# Recognition of a STAS/SEC14 domain-containing protein by a minibinder

The target is a STAS/SEC14 domain-containing protein from Myxococcota.

Target sequence: MWRIEYDPGERLLTMRLRDHVGLVEMRALNRAHARALEATGGDGFRVFVDLRGLHPLDTPSAELLADMKRVAMALEGYGGRAVLVDSATVAMQQRNTTLEDGGDPRELITLEPSEADRWLSS

Starting minibinder: RRRIAFELSRNPDGRGSLRLREDDDDRPSFLDPDDDDFEDDARRYFGPDFDDDDLEDLREILQ

Computed backbone of the complex, before any changes:
């Protein structure tokens, strides 16, 4: 399952992925993500991604998720991202993906929901 | 500018359910592949460049 929402009041793009997400579902998410980025309207925005309970993605699906992160980071309005995970292995995988794009000092990867909330509120 | 939301979930029978919401709607809409308006509804939410391959992906998910 997946969910994506842009909240213009909070200027917050949220994504939730859990359980099995196959390539066909990921392609649909990628299209919804493009629409959510358009909804920012060039304004400043932040991103929250919750990956807890997500089963391992196949290679093309993992590449699409990485591409969605890259596209959002490239926008002038991008103000940072918090990624909530449930294991150190997933945390390292997410960190390595961002390092492949040159790193992002405005990214938080955490196992703690309260840390993600505090970071987004700062 | 405006709220937009998409949610893909699975029914107990394994079929997908796609729920959609925009600011100009008072309540979420469900995308139904059996509806005569399916293609127009999908393009309304996903944009006019949503092509036939994209529609086939949705049909695979929602069947």
């Amino acid at each position: 399952m997946w969910r994506i929402e842009y909240d213009p009041g909070e200027r917050l793009l949220t994504m939730r992925l859990r359980d099995h997400v196959g390539l066909v579902e990921m392609r649909a998410l990628n299209r919804a993500h493009a629409r959510a980025l358009e909804a920012t309207g060039g304004d400043g925005f932040r991103v929250f991604v919750d990956l807890r309970g997500l089963h391992p993605l196949d290679t093309p699906s993992a590449e699409l998720l990485a591409d969605m992160k890259r596209v959002a980071m490239a926008l002038e309005g991008y103000g940072g991202r918090a990624v909530l995970v449930d294991s150190a292995t997933v945390a390292m995988q997410q960190r390595n993906t961002t390092l492949e794009d040159g790193g992002d000092p405005r990214e938080l990867i955490t196992l703690e929901p309260s840390e993600a909330d505090r970071w987004l509120s700062s | 500018r405006r709220r937009i939301a998409f949610e893909l979930s699975r029914n107990p029978d394994g079929r997908g359910s796609l729920r959609l919401r925009e600011d100009d709607d008072d309540r979420p809409s469900f995308l139904d592949p059996d509806d005569d308006d399916f293609e127009d509804d999908a393009r309304r939410y996903f944009g006019p460049d949503f092509d036939d391959d994209d529609l086939e992906d949705l049909r695979e998910i929602l069947q």

All structures and binding effects here are model predictions, and experiments might show otherwise.

## The pairing strand and its flanks

The first mutant changes Glu7 to Met in the binder's first strand, where the glutamate lies against target Met1 and Arg3. It is expected to be a much weaker binder than the starting design. No reliable complex emerges, perhaps because methionine lacks the negative charge that suits the nearby arginine.

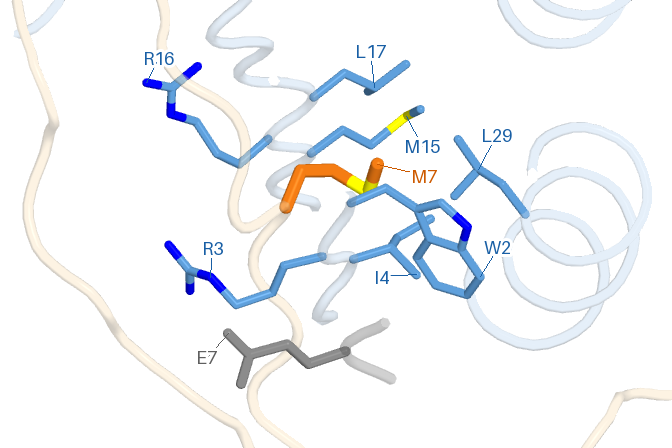
Glu7 to Met, overlaid on the earlier pose near target Trp2, Arg3 and Ile4, with the old side chain gray, the new one orange and target residues blue. Throughout, dashed lines are the polar contacts of just the one model drawn; the text follows the consensus of the predictions, so the two can differ.

The next mutant combines Arg3 to Val with Phe50 to Val, both in loops. Binder Arg3 forms salt bridges with target Glu5 and Asp7 and touches Pro8, while Phe50 rests on target Arg31. A weaker binder is expected. Val3 keeps only the proline contact and Val50 hardly reaches Arg31, although binder Leu18 now meets target Trp2. The smaller side chains may cover too little surface, but their effects cannot be separated.

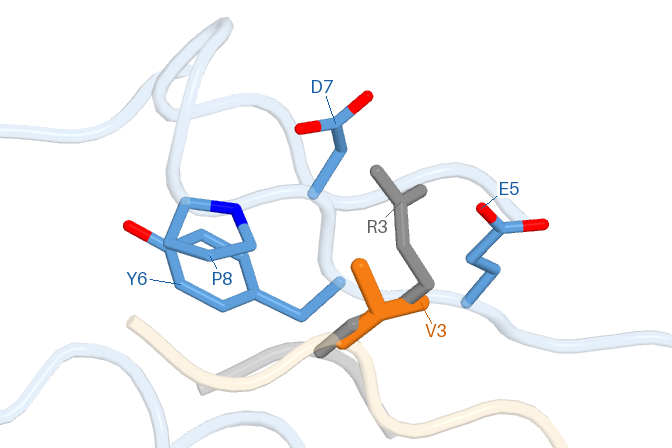
Arg3 to Val beside target Glu5, Asp7 and Pro8.

Phe46 to Tyr alters a ring in the binder's first helix that sits against target Arg31 and Ala32. This mutant is expected to be a much weaker binder, and it has no dependable docked position. The added hydroxyl probably lacks room or a hydrogen-bond partner against the target helix.

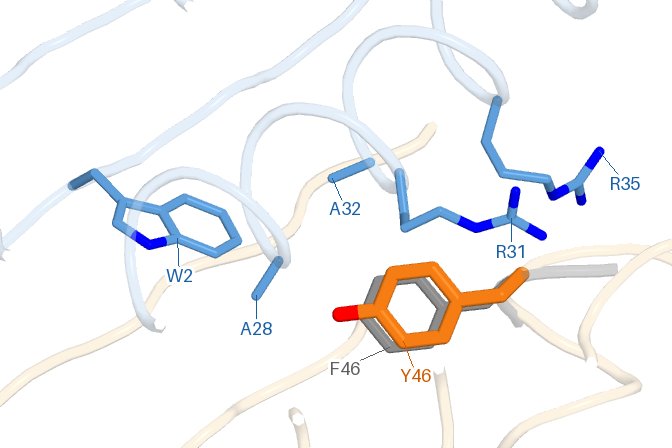
Phe46 to Tyr among target Ala28, Arg31, Ala32 and Arg35.

Leu8 to Phe changes a first-strand residue that makes a backbone hydrogen bond with target Trp2 and nestles against Trp2 and Glu25. The result is expected to be a stronger binder and becomes the current lead. Phe8 keeps those contacts, and binder Leu18 also touches Trp2, suggesting a snugger hydrophobic cluster around the indole ring.

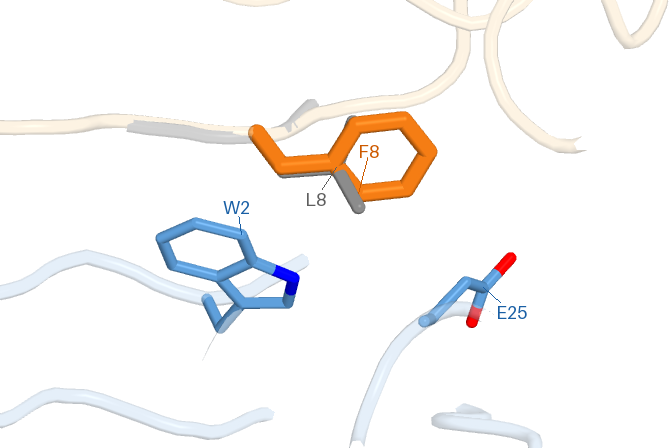
Leu8 to Phe beside target Trp2 and Glu25.

On this lead, Arg3 to Phe replaces the binder arginine that reaches target Glu5, Asp7 and Pro8. Predicted binding is about the same, so the substitution is set aside. Phe3 lies against Glu5 and Pro8, while the old salt bridges disappear, as does one from binder Arg21 to target Glu5. Packing by the broad ring may repay the lost charge pairing, as valine perhaps cannot.

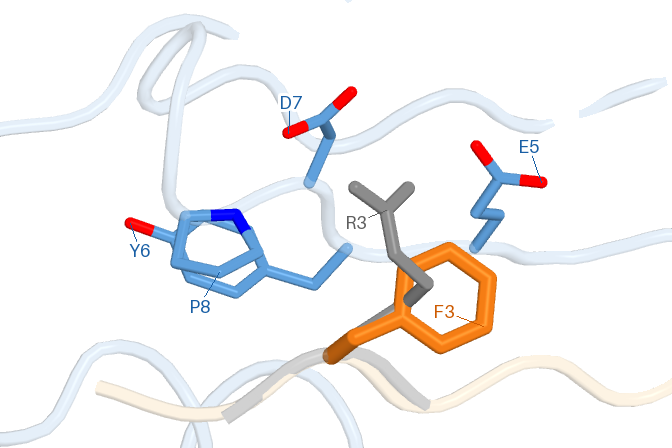
Arg3 to Phe beside target Glu5, Asp7 and Pro8.

Phe8 to Leu restores the original residue facing target Trp2 and Glu25, and comes with Ser29 to Thr at a loop position lacking steady target contact. The mutant is expected to be a comparable binder, and the current lead keeps Phe8. Leu8 has the same partners, but binder Leu18 leaves Trp2. Either the ring's advantage is modest or Thr29 offsets its loss.

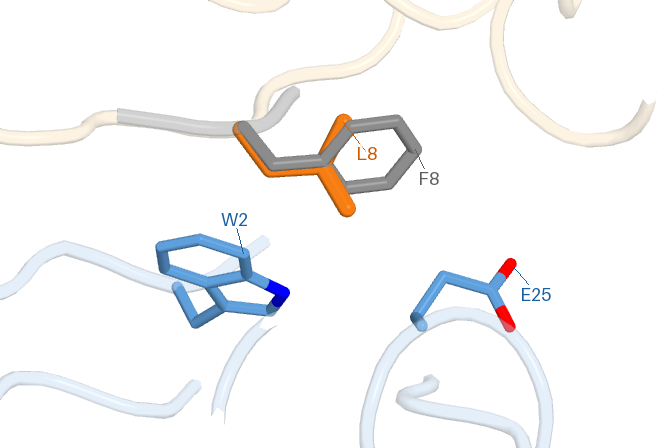
Phe8 to Leu beside target Trp2 and Glu25.

## The second strand and second helix

Arg21 to Glu reverses a second-strand charge that pairs with target Glu5. Little change in binding is expected, and the current lead stands. Glu21 only grazes target Arg3, while the binder's own Arg3 approaches that like charge and loses its bridge to target Asp7. These salt bridges appear dispensable in this setting.

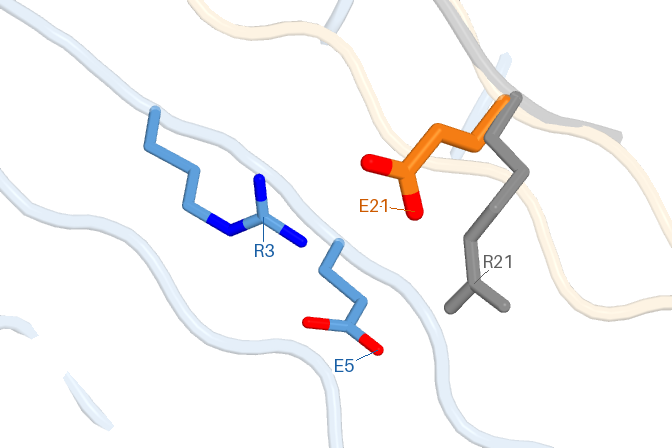
Arg21 to Glu near target Arg3 and Glu5.

Another mutant joins Arg19 to Phe, Phe50 to Ala, Asp57 to Glu and Ile61 to Leu. Arg19 has no steady target partner, and Phe50 touches target Arg31. In the second helix, Asp57 and Ile61 both meet target Val24, the former also pairing with target Arg27 and the latter touching Glu25. The combination is expected to be a weaker binder. Glu57 and Leu61 preserve their contacts, but Phe19 and Ala50 make no lasting ones, and binder Glu60 leaves Val24. Reduced packing on the target helix is a plausible cause, though no substitution is isolated.

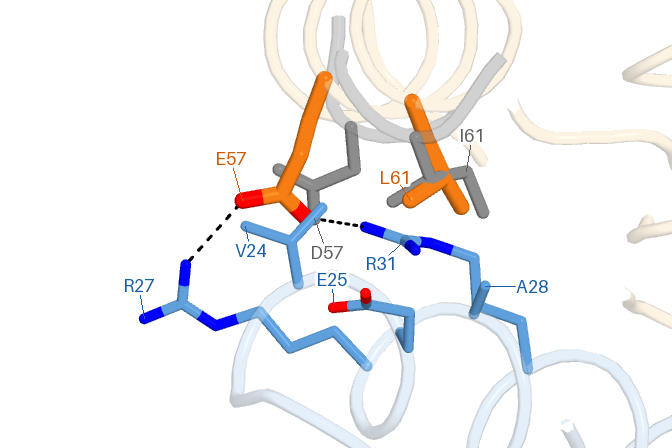
Ile61 to Leu and Asp57 to Glu along target Val24, Glu25 and Arg27.

## The strand center and the N-terminal loop

Phe6 to Leu and Phe8 to Met both fall in the first strand. Phe6 lies among target Trp2, Ile4, Ala32 and Arg35 and bonds to the backbone of that Ile4, while Phe8 meets target Trp2 and Glu25. A much weaker binder is expected, with no well-defined complex. Because Phe6 spans the target's strand and helix, losing its ring is a likely cause, though Met8 may contribute.

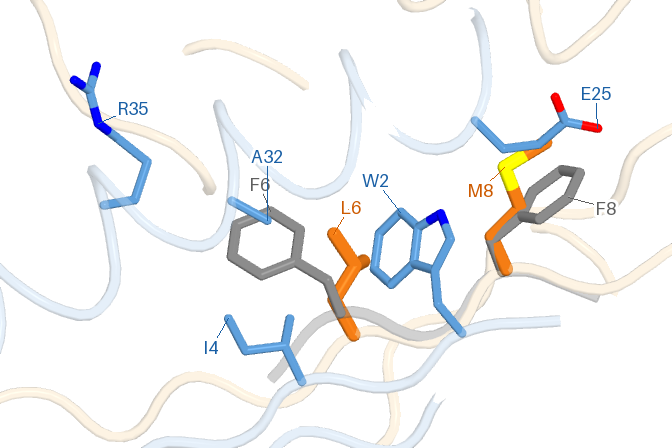
Phe6 to Leu and Phe8 to Met among target Trp2, Ile4, Glu25, Ala32 and Arg35.

Arg1 to Asn changes the binder's terminal residue, which bonds to the backbone of target Ala39 and forms a salt bridge with Asp43. This is expected to be a similarly strong binder and is not retained. Asn1 touches target Tyr6 and Thr40 and hydrogen-bonds to Asp43, apparently an even exchange.

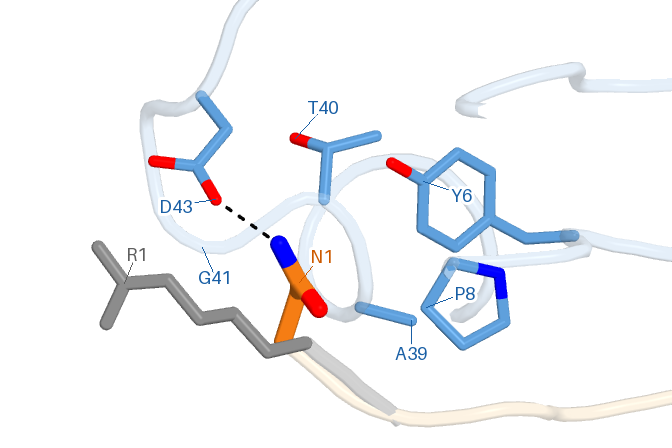
Arg1 to Asn near target Tyr6, Ala39, Thr40 and Asp43.

Phe6 to Pro replaces the residue that spans target Trp2, Ile4, Ala32 and Arg35. The mutant is expected to be a far weaker binder and cannot be placed reliably. Proline has neither an aromatic ring nor a backbone amide hydrogen, so it probably disrupts packing and strand pairing together.

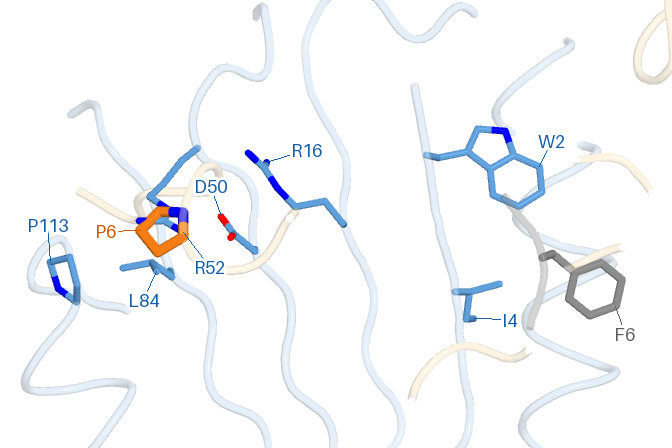
Phe6 to Pro, overlaid on the earlier pose near target Trp2 and Ile4.

Arg2 to Glu is next paired with Arg3 to Phe. Binder Arg2 sits near the like charge of target Arg35, and binder Arg3 engages target Glu5, Asp7 and Pro8. Expected to be a stronger binder, this mutant becomes the current lead. Glu2 forms a salt bridge with Arg35 and a backbone hydrogen bond with target Ala39, and Phe3 covers Glu5 and Pro8, although binder Asp49 loses a bridge to target Arg31. Since Phe3 alone makes little difference, the gain probably comes from turning repulsion into attraction at position 2, possibly helped by the ring.

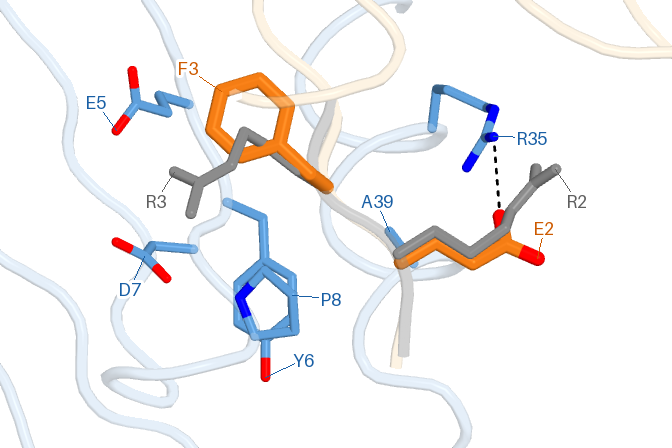
Arg2 to Glu and Arg3 to Phe with target Glu5, Pro8, Arg35 and Ala39.

## The strands and surrounding loops

Arg21 to Glu returns on the new lead, alongside Asp24 to Glu. Arg21 pairs with target Glu5, whereas loop residue Asp24 has no regular target contact. A much weaker binder is expected. Glu21 skims target Arg3, which gains a salt bridge from binder Glu7, but binder Glu2 and Ile4 lose their respective contacts with target Ala39 and Ala36. With two N-terminal arginines already gone, further negative charge may be harder to tolerate, though Glu24 could also be responsible.

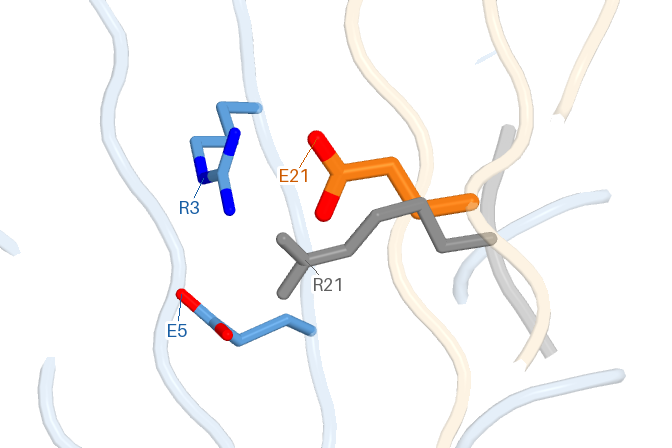
Arg21 to Glu beside target Arg3 and Glu5.

The following mutant carries Ser17 to Thr and Leu20 to Val in the second strand, with Ser29 to Ala and Asp49 to Gly in loops. Only Asp49 steadily engages the target, through a backbone hydrogen bond to Arg31. This is expected to be a stronger binder, and all four substitutions enter the current lead. Gly49 merely brushes Arg31, and binder Phe50 no longer rests there, so the contacts do not explain the gain.

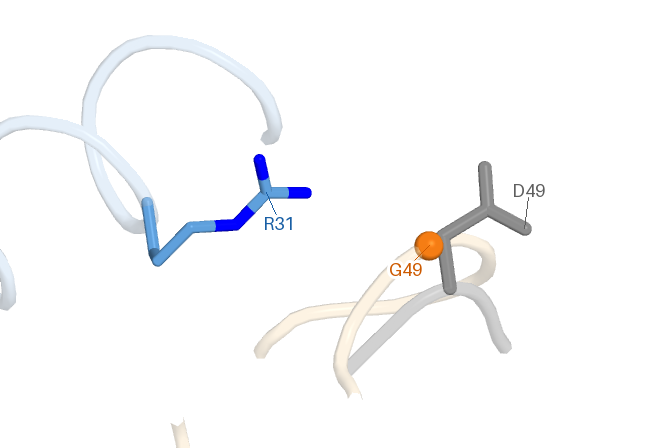
Asp49 to Gly near target Arg31.

Ala5 to His, Glu7 to Tyr, Phe8 to Trp and Gly47 to Trp are made together. On the target, Ala5 touches Glu5, Glu7 meets Met1 and Arg3, Phe8 meets Trp2 and Glu25, and Gly47 just reaches Arg35. The mutant is expected to be a weaker binder. Contacts nevertheless multiply: His5 hydrogen-bonds to target Glu5, Trp8 adds target Met1, and binder Pro48 engages target Arg31 and Glu38. Tyr7 keeps the old partners and Trp47 stays marginal, but binder Leu18 leaves Trp2. Extra bulk may disturb that cluster, or the charge of Glu7 may be missed.

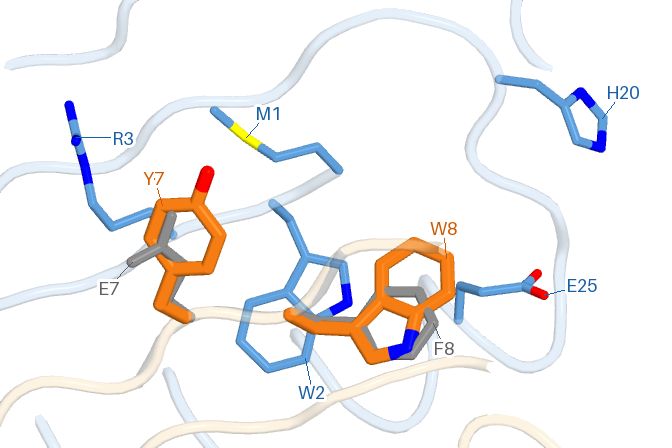
Phe8 to Trp and Glu7 to Tyr with target Met1, Trp2, Arg3 and Glu25.

Phe30 to Tyr adds a hydroxyl to a binder loop residue with no persistent target contact. Binding is expected to stay about level, and the current lead is unchanged. Tyr30 also lies clear of the target, which likely explains the tolerance.

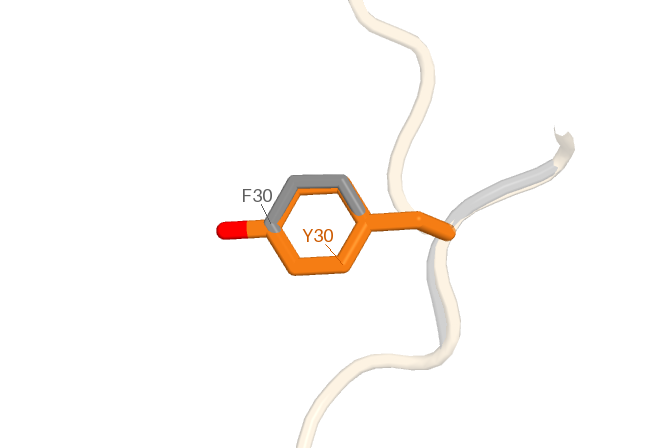
Phe30 to Tyr, with no target residue close enough to draw.

Arg1 to Lys alters a terminus that now only brushes target Tyr6, Pro8, Ala39, Thr40 and Asp43. A comparable binder is expected, so Arg1 stays. Lys1 lightly touches Pro8 and Ala39, and keeping the charge at such a loose site presumably changes little.

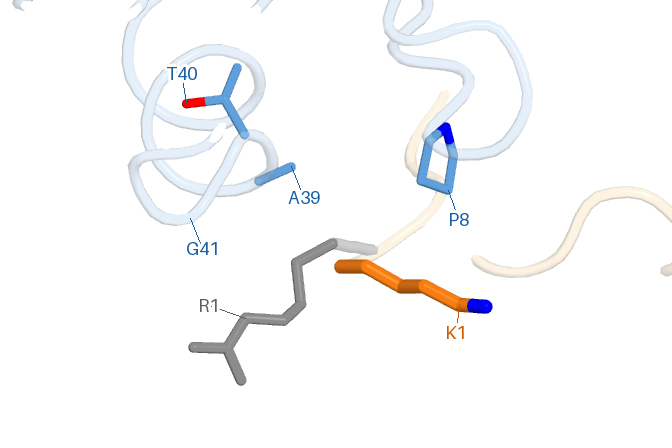
Arg1 to Lys near target Pro8, Ala39 and Thr40.

Glu2 to Ala, Phe3 to Arg, Phe6 to Pro and Ser9 to Val make up another mutant. Glu2 holds target Arg35 and Ala39, Phe3 covers target Glu5 and Pro8, Phe6 spans the target's strand and helix, and Ser9 grazes target Met1. It is expected to be a much weaker binder, with no trustworthy bound arrangement. Pro6 could suffice to explain this, given its effect alone.

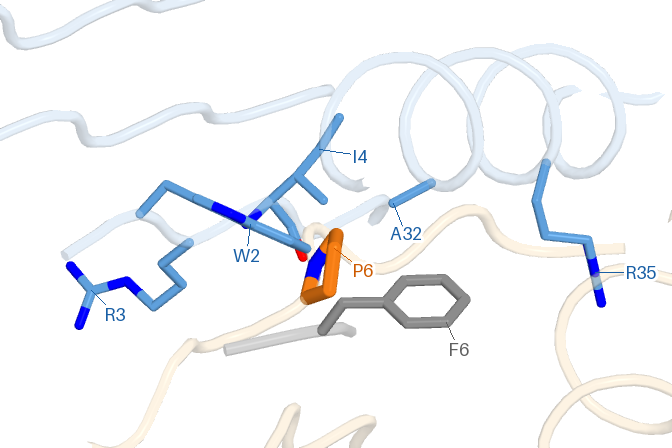
Phe6 to Pro, overlaid on the earlier pose near target Trp2, Ile4, Ala32 and Arg35.

Leu55 to Ile changes a second-helix residue without steady target contact. The mutant is expected to be about as strong a binder as the current lead and is not adopted. Ile55 remains off the interface, while binder Phe50 regains contact with target Arg31, apparently to little effect.

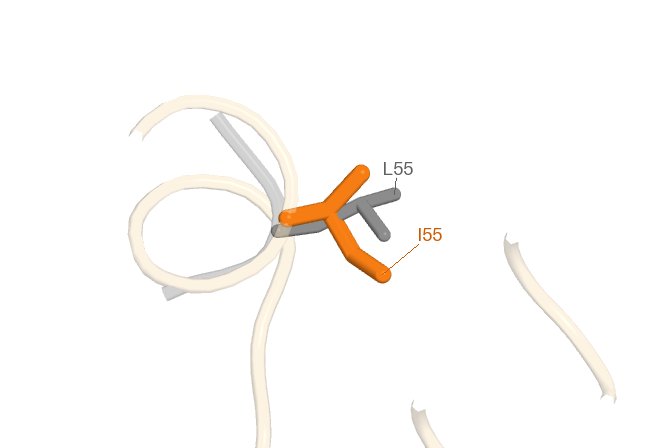
Leu55 to Ile, with no target residue near enough to show.

## The whole interface

The best design carries Arg2 to Glu, Arg3 to Phe, Leu8 to Phe, Ser17 to Thr, Leu20 to Val, Ser29 to Ala and Asp49 to Gly. It is expected to be a much stronger binder than the starting design.

Final minibinder: REFIAFEFSRNPDGRGTLRVREDDDDRPAFLDPDDDDFEDDARRYFGPGFDDDDLEDLREILQ

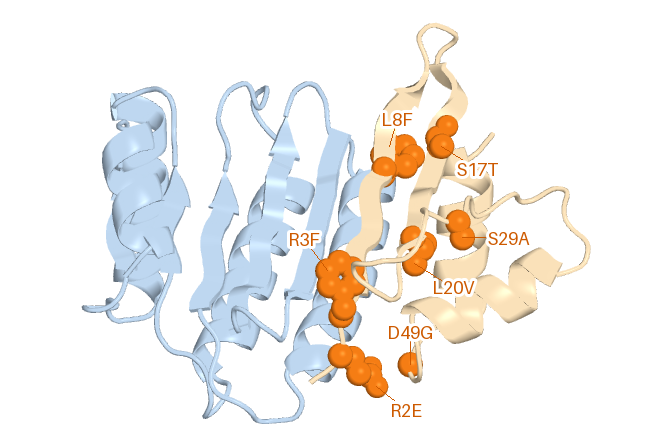
The final complex, with the target pale blue, the binder pale orange and side chains that differ from the start as orange spheres.

The predictions favor a binder strand whose positions 4, 6 and 8 pair with the backbone of target Tyr6, Ile4 and Trp2. They favor phenylalanine at position 6 to span the target's strand and helix, at 46 against target Arg31 and Ala32, and less decisively at 8, where it joins binder Leu18 around target Trp2. Position 3 accepts a large side chain, arginine or phenylalanine, over target Pro8.

Around this core, the favored charges complement the target's: glutamate at position 2 for target Arg35, and at 7 beside target Arg3. Binder Arg10, Arg21, Asp54 and Asp57 pair with target Glu25, Glu5, Arg31 and Arg27 respectively, though their individual worth is less certain. Positions 1, 30 and 55 tolerate the substitutions tried.

The predictions disfavor proline at position 6, methionine at 7 and tyrosine at 46. Combined mutants also argue for caution in shrinking Phe6 or Phe50, crowding the pairing strand with larger rings, or reversing the charge of Arg21 once the arginines at positions 2 and 3 are gone.